# An antibody Fv against a charged, helical site on a bacterial toxin

This site on a bacterial toxin posed a problem of mixed chemistry. Its helices carried arginine, lysine and glutamate close to leucine, alanine and proline, so a binder had to cover nonpolar surface while compensating any charges it shielded from water.

Target sequence: MHALFIELTPFERNRKQYLDDDAFRALQRILLENPEAGAVIANTGGLRKIRFADPRRGKGKRGGLRVIYYYWHRGAQCWLFTLYDKDELDDLSDEQRRRLKALLDAEINARETP

Starting Fv: VH: QVQLQESGPGLVKPSETLSLTCTVSGFNMAGYDHHWVRQAPGKGLEWLGVINVLLITTYNTPFTSRLTISVDTSKNQFSLKLSSVTAADTAVYYCARDAYLALDHWGQGTLVTVSS VL: EIVLTQSPDFQSVTPKEKVTITCRASQSIGKDLHWYQQKPDQSPKLLIKHASTLHSGIPSRFSGSGSGTDFTLTINSLEAEDAATYYCQQDRAYPFTFGQGTKLEIK

Here is the predicted structure of the unmutated complex.
Amino acid sequence: MHALFIELTPFERNRKQYLDDDAFRALQRILLENPEAGAVIANTGGLRKIRFADPRRGKGKRGGLRVIYYYWHRGAQCWLFTLYDKDELDDLSDEQRRRLKALLDAEINARETP
Amino acid sequence: QVQLQESGPGLVKPSETLSLTCTVSGFNMAGYDHHWVRQAPGKGLEWLGVINVLLITTYNTPFTSRLTISVDTSKNQFSLKLSSVTAADTAVYYCARDAYLALDHWGQGTLVTVSS
Amino acid sequence: EIVLTQSPDFQSVTPKEKVTITCRASQSIGKDLHWYQQKPDQSPKLLIKHASTLHSGIPSRFSGSGSGTDFTLTINSLEAEDAATYYCQQDRAYPFTFGQGTKLEIK
Repeated sequence: MHALFIELTPFERNRKQYLDDDAFRALQRILLENPEAGAVIANTGGLRKIRFADPRRGKGKRGGLRVIYYYWHRGAQCWLFTLYDKDELDDLSDEQRRRLKALLDAEINARETP
Repeated sequence: QVQLQESGPGLVKPSETLSLTCTVSGFNMAGYDHHWVRQAPGKGLEWLGVINVLLITTYNTPFTSRLTISVDTSKNQFSLKLSSVTAADTAVYYCARDAYLALDHWGQGTLVTVSS
Repeated sequence: EIVLTQSPDFQSVTPKEKVTITCRASQSIGKDLHWYQQKPDQSPKLLIKHASTLHSGIPSRFSGSGSGTDFTLTINSLEAEDAATYYCQQDRAYPFTFGQGTKLEIK
């Protein structure tokens, strides 16, 4: 199976802060093997959250990364929205979910235009 | 038209909290990162911090204990609070929008003077 | 922290000349470098993004080049309105940092 990865701009910015190219390739392999591996985030219109730990990252933080993405079935594409460190955010608030939903809706509308 | 505008008191007493608001229009602020930058008189630009699309903040190292950046989406505003100010905090304060390629739109700036 | 060092700090220049400003990063930042123009009593204005991409509405006499640690802003055929202070800025890593600025004066 060949899934296409689309980095949305917030992900591209944040990836630079957290991942080198090898770690990013490892994340992509996980999602290629199972694009629906991440748990669906309620009230976001279908965004998913997957845990990812770069094995080369320092261990003093005890966290991994959380990657927010959407699997667009029609196009067999993973849309990578953003990521954050476990230590930066515990759980997504209702406001954060509304902001993520708005971003997803905008992207879907832009791509579903006939 | 994309616009950002800083507002707040122009004079703040030492040891008090500097509080500024940036009001935005012409774009949906939820899709962007929002930054504060300052410039002391006759000096260069100093990055203070950012609040991202997930409302996660990152502050420049000297300010981690004194700086708070927050968002009020319902008012199209984001804010800066800098506690325990001294004369060294006298500067023009700018808000800026980050479209993830550069800081592409800036407010006009507001001068804040720290003096008794 | 990534330090950006601009050269020169100051330059007095004649209209229609070519002007070159350099920015050196303390470590590789790829192409994650941007250039801003600041005229007296104004806010900074984006000129060049991602090392070499001209921002919308900026005159074509401005150009940028470089990658890694060495970057250049070029003004071909300087105009009087280009008298300003120029800053480079990196967004490769937090904290974001600016160069110290290069002030250009006419004549």

Residues were numbered sequentially along each chain, without an antibody numbering scheme. Every structure and outcome was computed, and none was confirmed by experiment. Each trial edited the baseline, meaning the best design up to that point.

## Heavy-chain CDR-H1 at the target's Arg13

The first edit, heavy-chain D33E, lengthened an aspartate that formed a salt bridge with the target's Arg13. Predicted engagement intensified, and the edit entered the baseline. Glu33 kept the bridge, and its extra methylene may have let the carboxylate meet the arginine at a better angle.

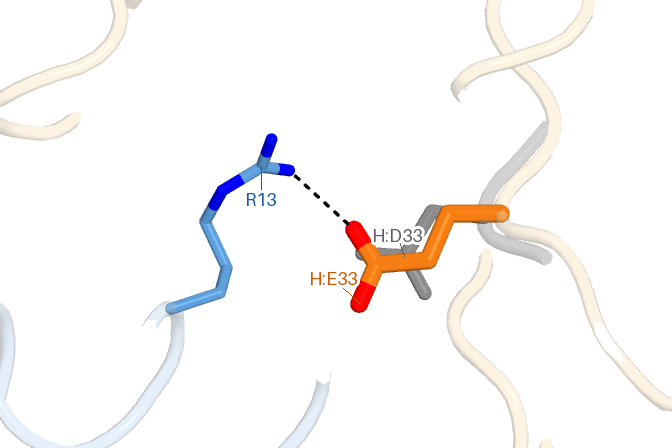
Heavy-chain D33E beside target Arg13, with the old side chain gray, the new one orange and the target residue blue. The close-ups each come from a single predicted structure, whose polar contacts are dashed; the text follows the consensus of the predictions, so the two can differ.

## CDR-H2 and the light-chain contacts

Heavy-chain I56Y replaced an isoleucine resting against the target's Tyr84, Glu88 and Leu89. It was predicted to make a far poorer binder and was dropped. The variant could not be placed reliably on the toxin, though a phenol ring may simply have been too bulky here.

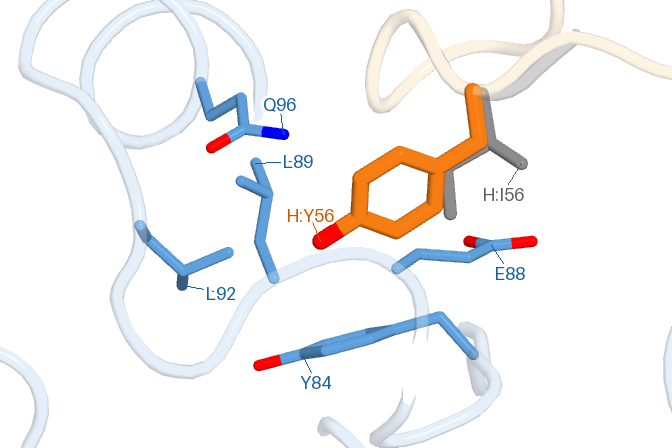
Heavy-chain I56Y with target Tyr84, Glu88, Leu89, Leu92 and Gln96.

Heavy-chain V53P altered a valine that touched the target's Pro10 and Leu103 and made a backbone hydrogen bond to its Arg99. The modelled interaction weakened sharply, so valine stayed. No dependable binding geometry emerged. Proline restricts the backbone and might have distorted the loop.

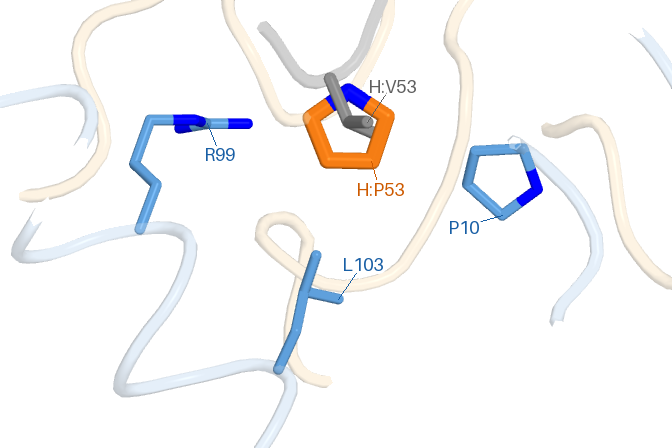
Heavy-chain V53P with target Pro10, Arg99 and Leu103.

Light-chain D32P exchanged the CDR-L1 aspartate that paired with the target's Lys16. Predicted affinity fell, and the baseline stood. Proline found no steady contact, and heavy-chain Leu55 lost its packing against target Glu95. The missing salt bridge was the simplest explanation.

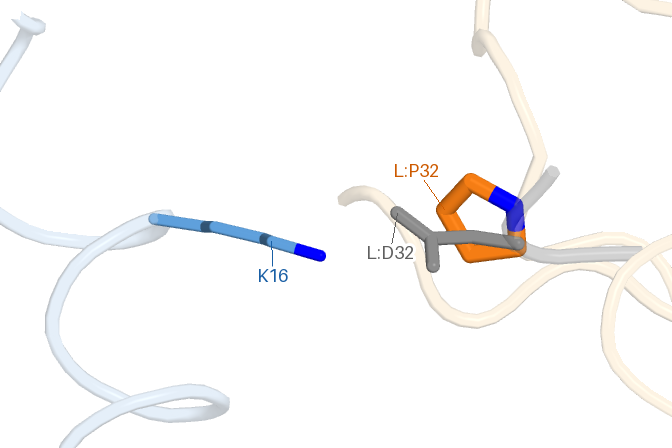
Light-chain D32P with target Lys16.

Heavy-chain I56R put a positive charge where isoleucine had met the target's Tyr84, Glu88 and Leu89. Computed engagement faded severely, and the edit was set aside. Its placement was uncertain, but together with the tyrosine result it suggested a need for a compact nonpolar side chain, despite the nearby glutamate.

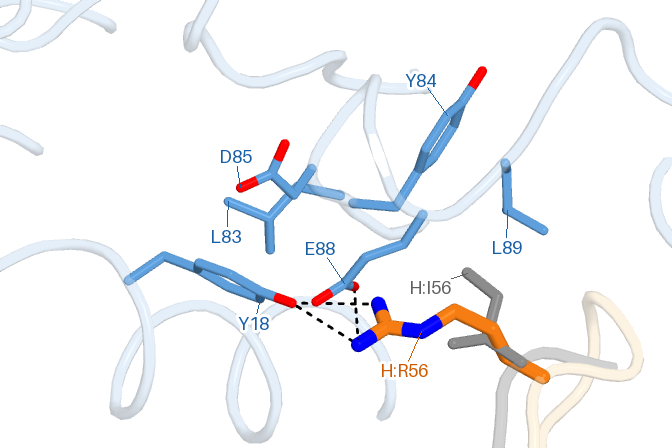
Heavy-chain I56R with target Tyr18, Leu83, Tyr84, Asp85, Glu88 and Leu89.

Heavy-chain L55V shortened a leucine lying against the target's Glu95 and Arg99. The prediction was a much poorer binder, so leucine remained. The new contacts could not be read with confidence. Valine may have fallen short of the aliphatic stems of those charged residues.

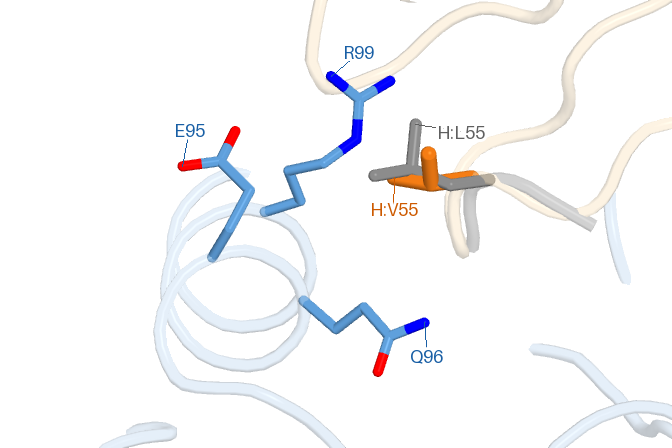
Heavy-chain L55V with target Glu95, Gln96 and Arg99.

Light-chain D91S changed a CDR-L3 aspartate that formed another salt bridge to the target's Arg13. The computed interaction weakened greatly, and the edit was discarded. There was no trustworthy pose, but a neutral hydroxyl was probably a poor substitute for the carboxylate.

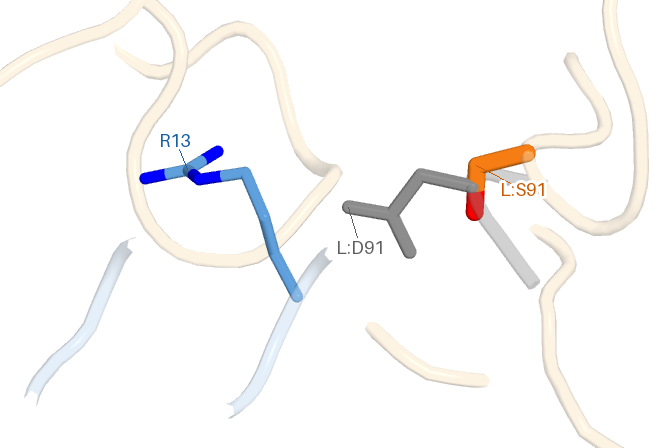
Light-chain D91S with target Arg13.

Light-chain R92E reversed the charge of a residue with a backbone hydrogen bond to the target's Gln17. Expected affinity dropped far below the baseline, which kept its arginine. The variant's position was unresolved, and the earlier backbone contact did not explain such sensitivity to the side chain.

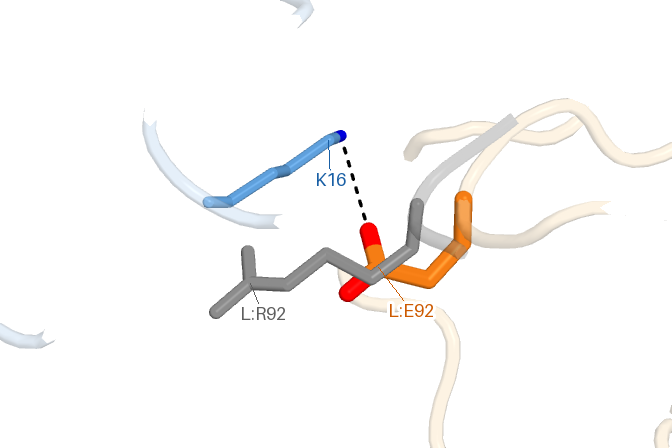
Light-chain R92E with target Lys16.

Heavy-chain V53E introduced an acid where valine had contacted the target's Pro10, Leu103 and Arg99. Predicted engagement faded, and valine was again retained. The modelled complex was unreliable, though burying a charge against proline and leucine would plausibly have been costly.

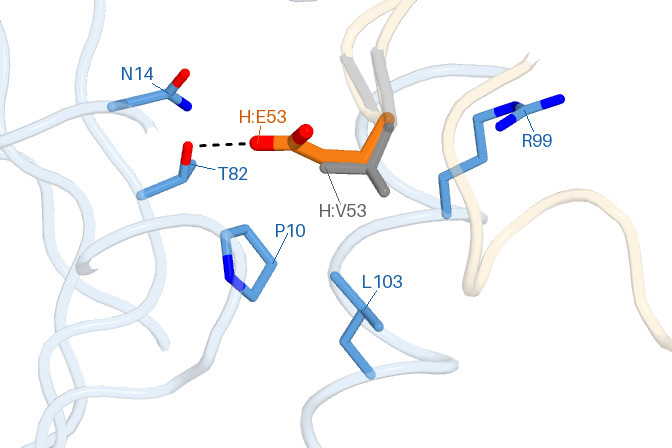
Heavy-chain V53E with target Pro10, Asn14, Thr82, Arg99 and Leu103.

Heavy-chain L55K swapped the leucine beside the target's Glu95 and Arg99 for lysine. It was predicted to bind far more poorly and was not kept. No convincing arrangement was found. Repulsion from Arg99 may have contributed, but the losses with both lysine and valine suggested that leucine's shape mattered.

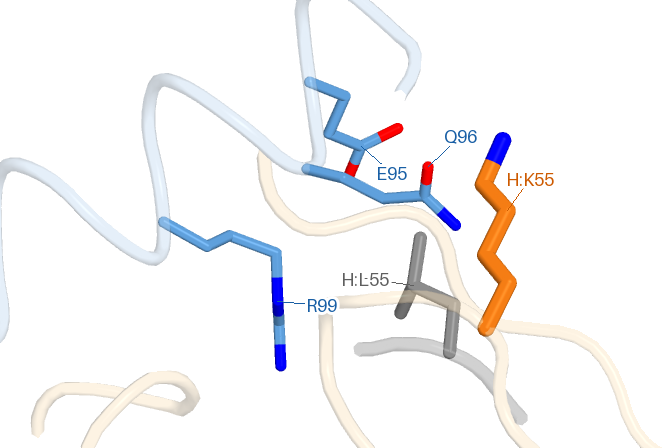
Heavy-chain L55K laid onto the baseline's pose, with target Glu95, Gln96 and Arg99.

## CDR-H1 along the target's C-terminal helix

Heavy-chain G31L added a side chain where glycine had only grazed the target's Leu103. The modelled interaction strengthened greatly, and the edit joined D33E in the baseline. Leu31 packed against the target's Ala102, Leu103 and Ala106, so the gain probably came from covering a nonpolar patch spanning adjacent helical turns.

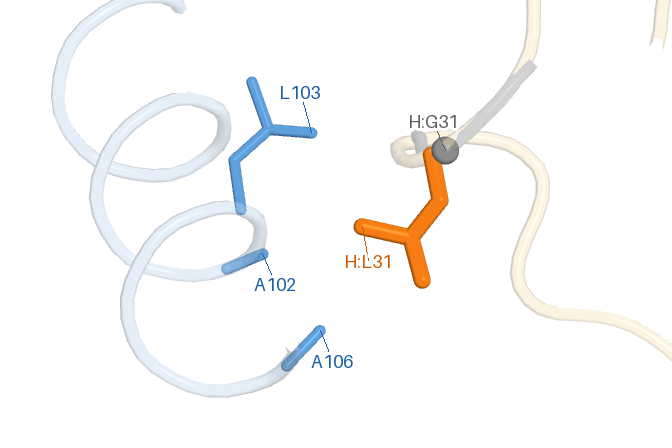
Heavy-chain G31L with target Ala102, Leu103 and Ala106.

Heavy-chain A30V enlarged the neighbouring alanine, which leaned on the target's Arg99. Predicted affinity rose, and the edit was carried forward. Val30 kept that contact while others shifted. Heavy-chain Val53 renewed its packing against target Pro10, heavy-chain Leu101 reached target Thr9 and Glu12, and heavy-chain Tyr100 eased away from target Thr9 and Pro10. Either fuller local packing or this resettling could have supplied the gain.

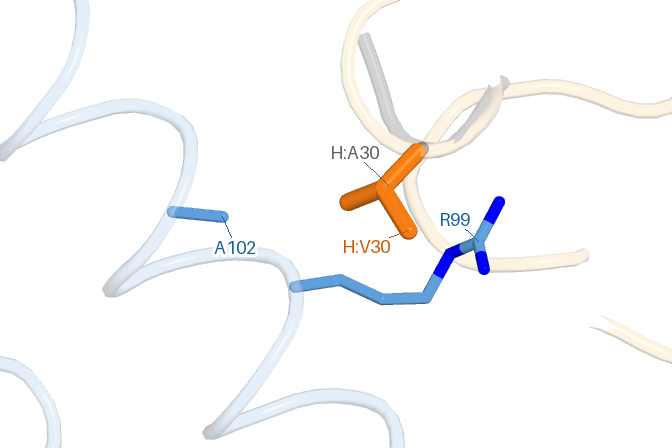
Heavy-chain A30V with target Arg99 and Ala102.

Heavy-chain V30Q replaced that valine on the target's Arg99 with a longer, polar residue. Computed engagement declined, so Val30 stayed. Glutamine still touched Arg99, but heavy-chain Tyr100 returned to target Thr9 and Pro10, and heavy-chain Leu101 left target Thr9, Glu12 and Arg13. The reversal suggested that valine favored a better seating of CDR-H3.

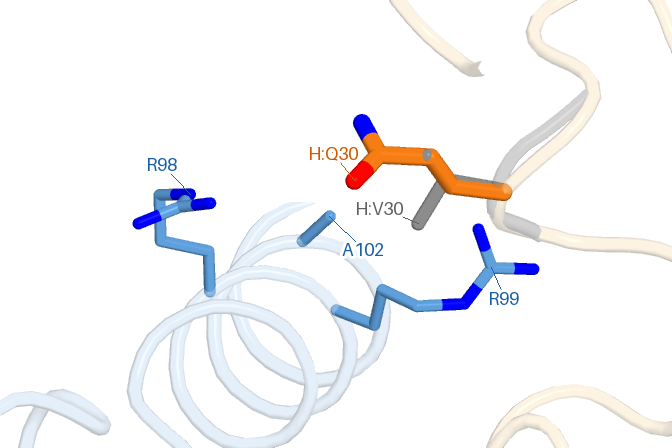
Heavy-chain V30Q with target Arg98, Arg99 and Ala102.

## The CDR3 loops at the target's N-terminal helix

Light-chain D91R reversed the charge of the aspartate that both packed against and bridged to the target's Arg13. It was predicted to give a far poorer binder and was rejected. Arg91 sat close to Arg13, which also lost its bridge to heavy-chain Asp98. Heavy-chain Leu101 left target Thr9 and Glu12 as heavy-chain Tyr100 settled on Thr9. Repulsion probably contributed, although the serine trial implied that losing the acid was itself costly.

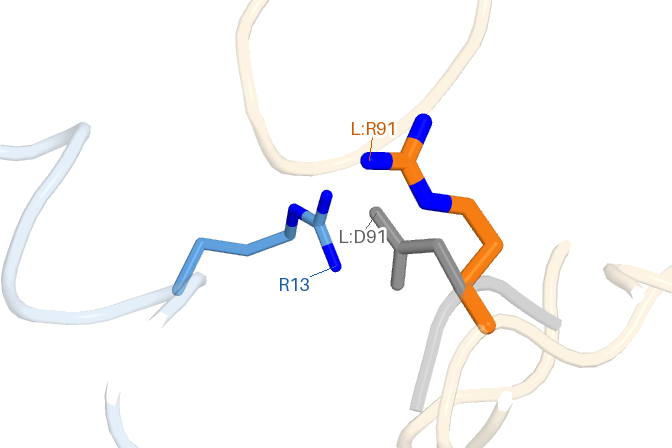
Light-chain D91R with target Arg13.

Heavy-chain Y100L changed a tyrosine that by then only brushed the target's Thr9. The modelled interaction weakened, and tyrosine was kept. The new leucine packed against Thr9, but heavy-chain Leu101 lost target Thr9 and Glu12, and heavy-chain Leu31 lost target Ala102. The added contact apparently displaced more useful ones.

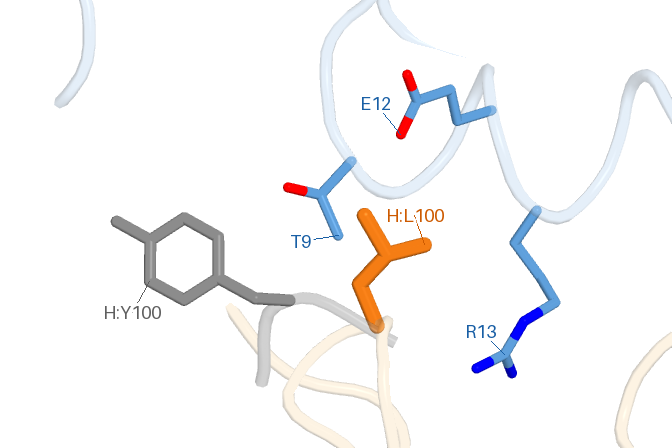
Heavy-chain Y100L with target Thr9, Glu12 and Arg13.

## The target's strand and the edge of CDR-H3

Heavy-chain L54F enlarged a leucine nestled among the target's Thr82, Tyr84 and Leu100, with a backbone hydrogen bond to its Gln96. Expected affinity fell steeply, and the baseline stood. Phenylalanine kept all of these contacts except Tyr84, while heavy-chain Ile56 lost target Glu88. The rigid ring probably fitted poorly and disturbed nearby packing.

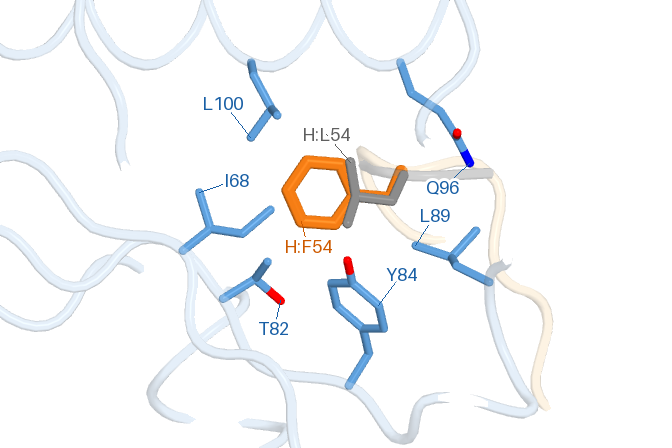
Heavy-chain L54F with target Ile68, Thr82, Tyr84, Leu89, Gln96 and Leu100.

Heavy-chain Y100N put a small amide in place of the ring that skimmed the target's Thr9. Predicted engagement remained about steady, and the edit was not adopted. Asparagine made equally marginal contact, suggesting that the ring was dispensable and that leucine's penalty here had come from competing with its neighbour.

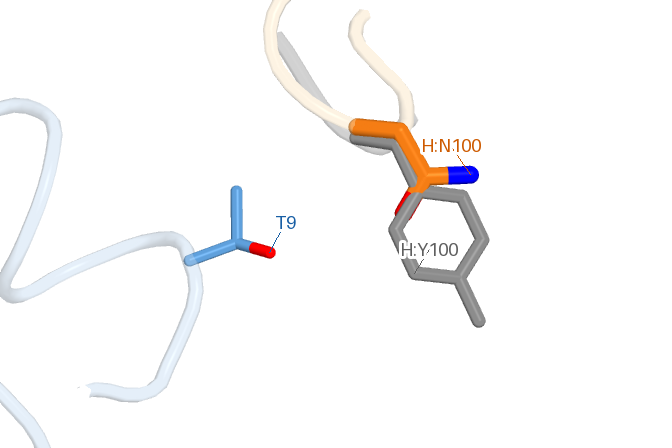
Heavy-chain Y100N with target Thr9.

## The whole interface

The best design combined heavy-chain A30V, G31L and D33E, and was predicted to bind far better than the starting Fv, with a confidently modelled interface.

Its sequence: VH: QVQLQESGPGLVKPSETLSLTCTVSGFNMVLYEHHWVRQAPGKGLEWLGVINVLLITTYNTPFTSRLTISVDTSKNQFSLKLSSVTAADTAVYYCARDAYLALDHWGQGTLVTVSS VL: EIVLTQSPDFQSVTPKEKVTITCRASQSIGKDLHWYQQKPDQSPKLLIKHASTLHSGIPSRFSGSGSGTDFTLTINSLEAEDAATYYCQQDRAYPFTFGQGTKLEIK

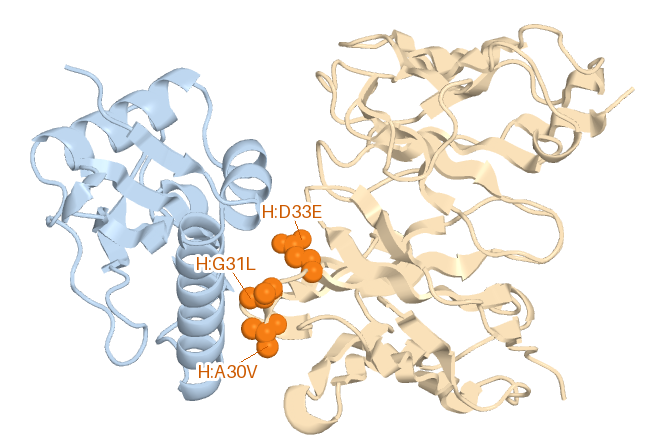
The final complex, with the target pale blue, the binder pale orange and the side chains that differ from the start as orange spheres.

The predictions favored acids facing the target's N-terminal helix: heavy-chain Glu33 and Asp98 and light-chain Asp91 around target Arg13, and light-chain Asp32 at target Lys16. They also preferred arginine to glutamate at light-chain position 92, for unclear reasons. Heavy-chain Leu101 and light-chain Tyr94 and Phe96 added packing, although these, like Asp98, were never varied.

Across the target's C-terminal helix and strand, the predictions favored closely sized aliphatic residues: heavy-chain Val30 and Leu31, and the CDR-H2 run of Val53, Leu54, Leu55 and Ile56. They disfavored the charges, aromatic rings, proline and shortened side chain tried in that run, as well as removal of either light-chain acid. Heavy-chain position 100 accepted tyrosine or asparagine and appeared best left in marginal contact, leaving the target's Thr9 to heavy-chain Leu101.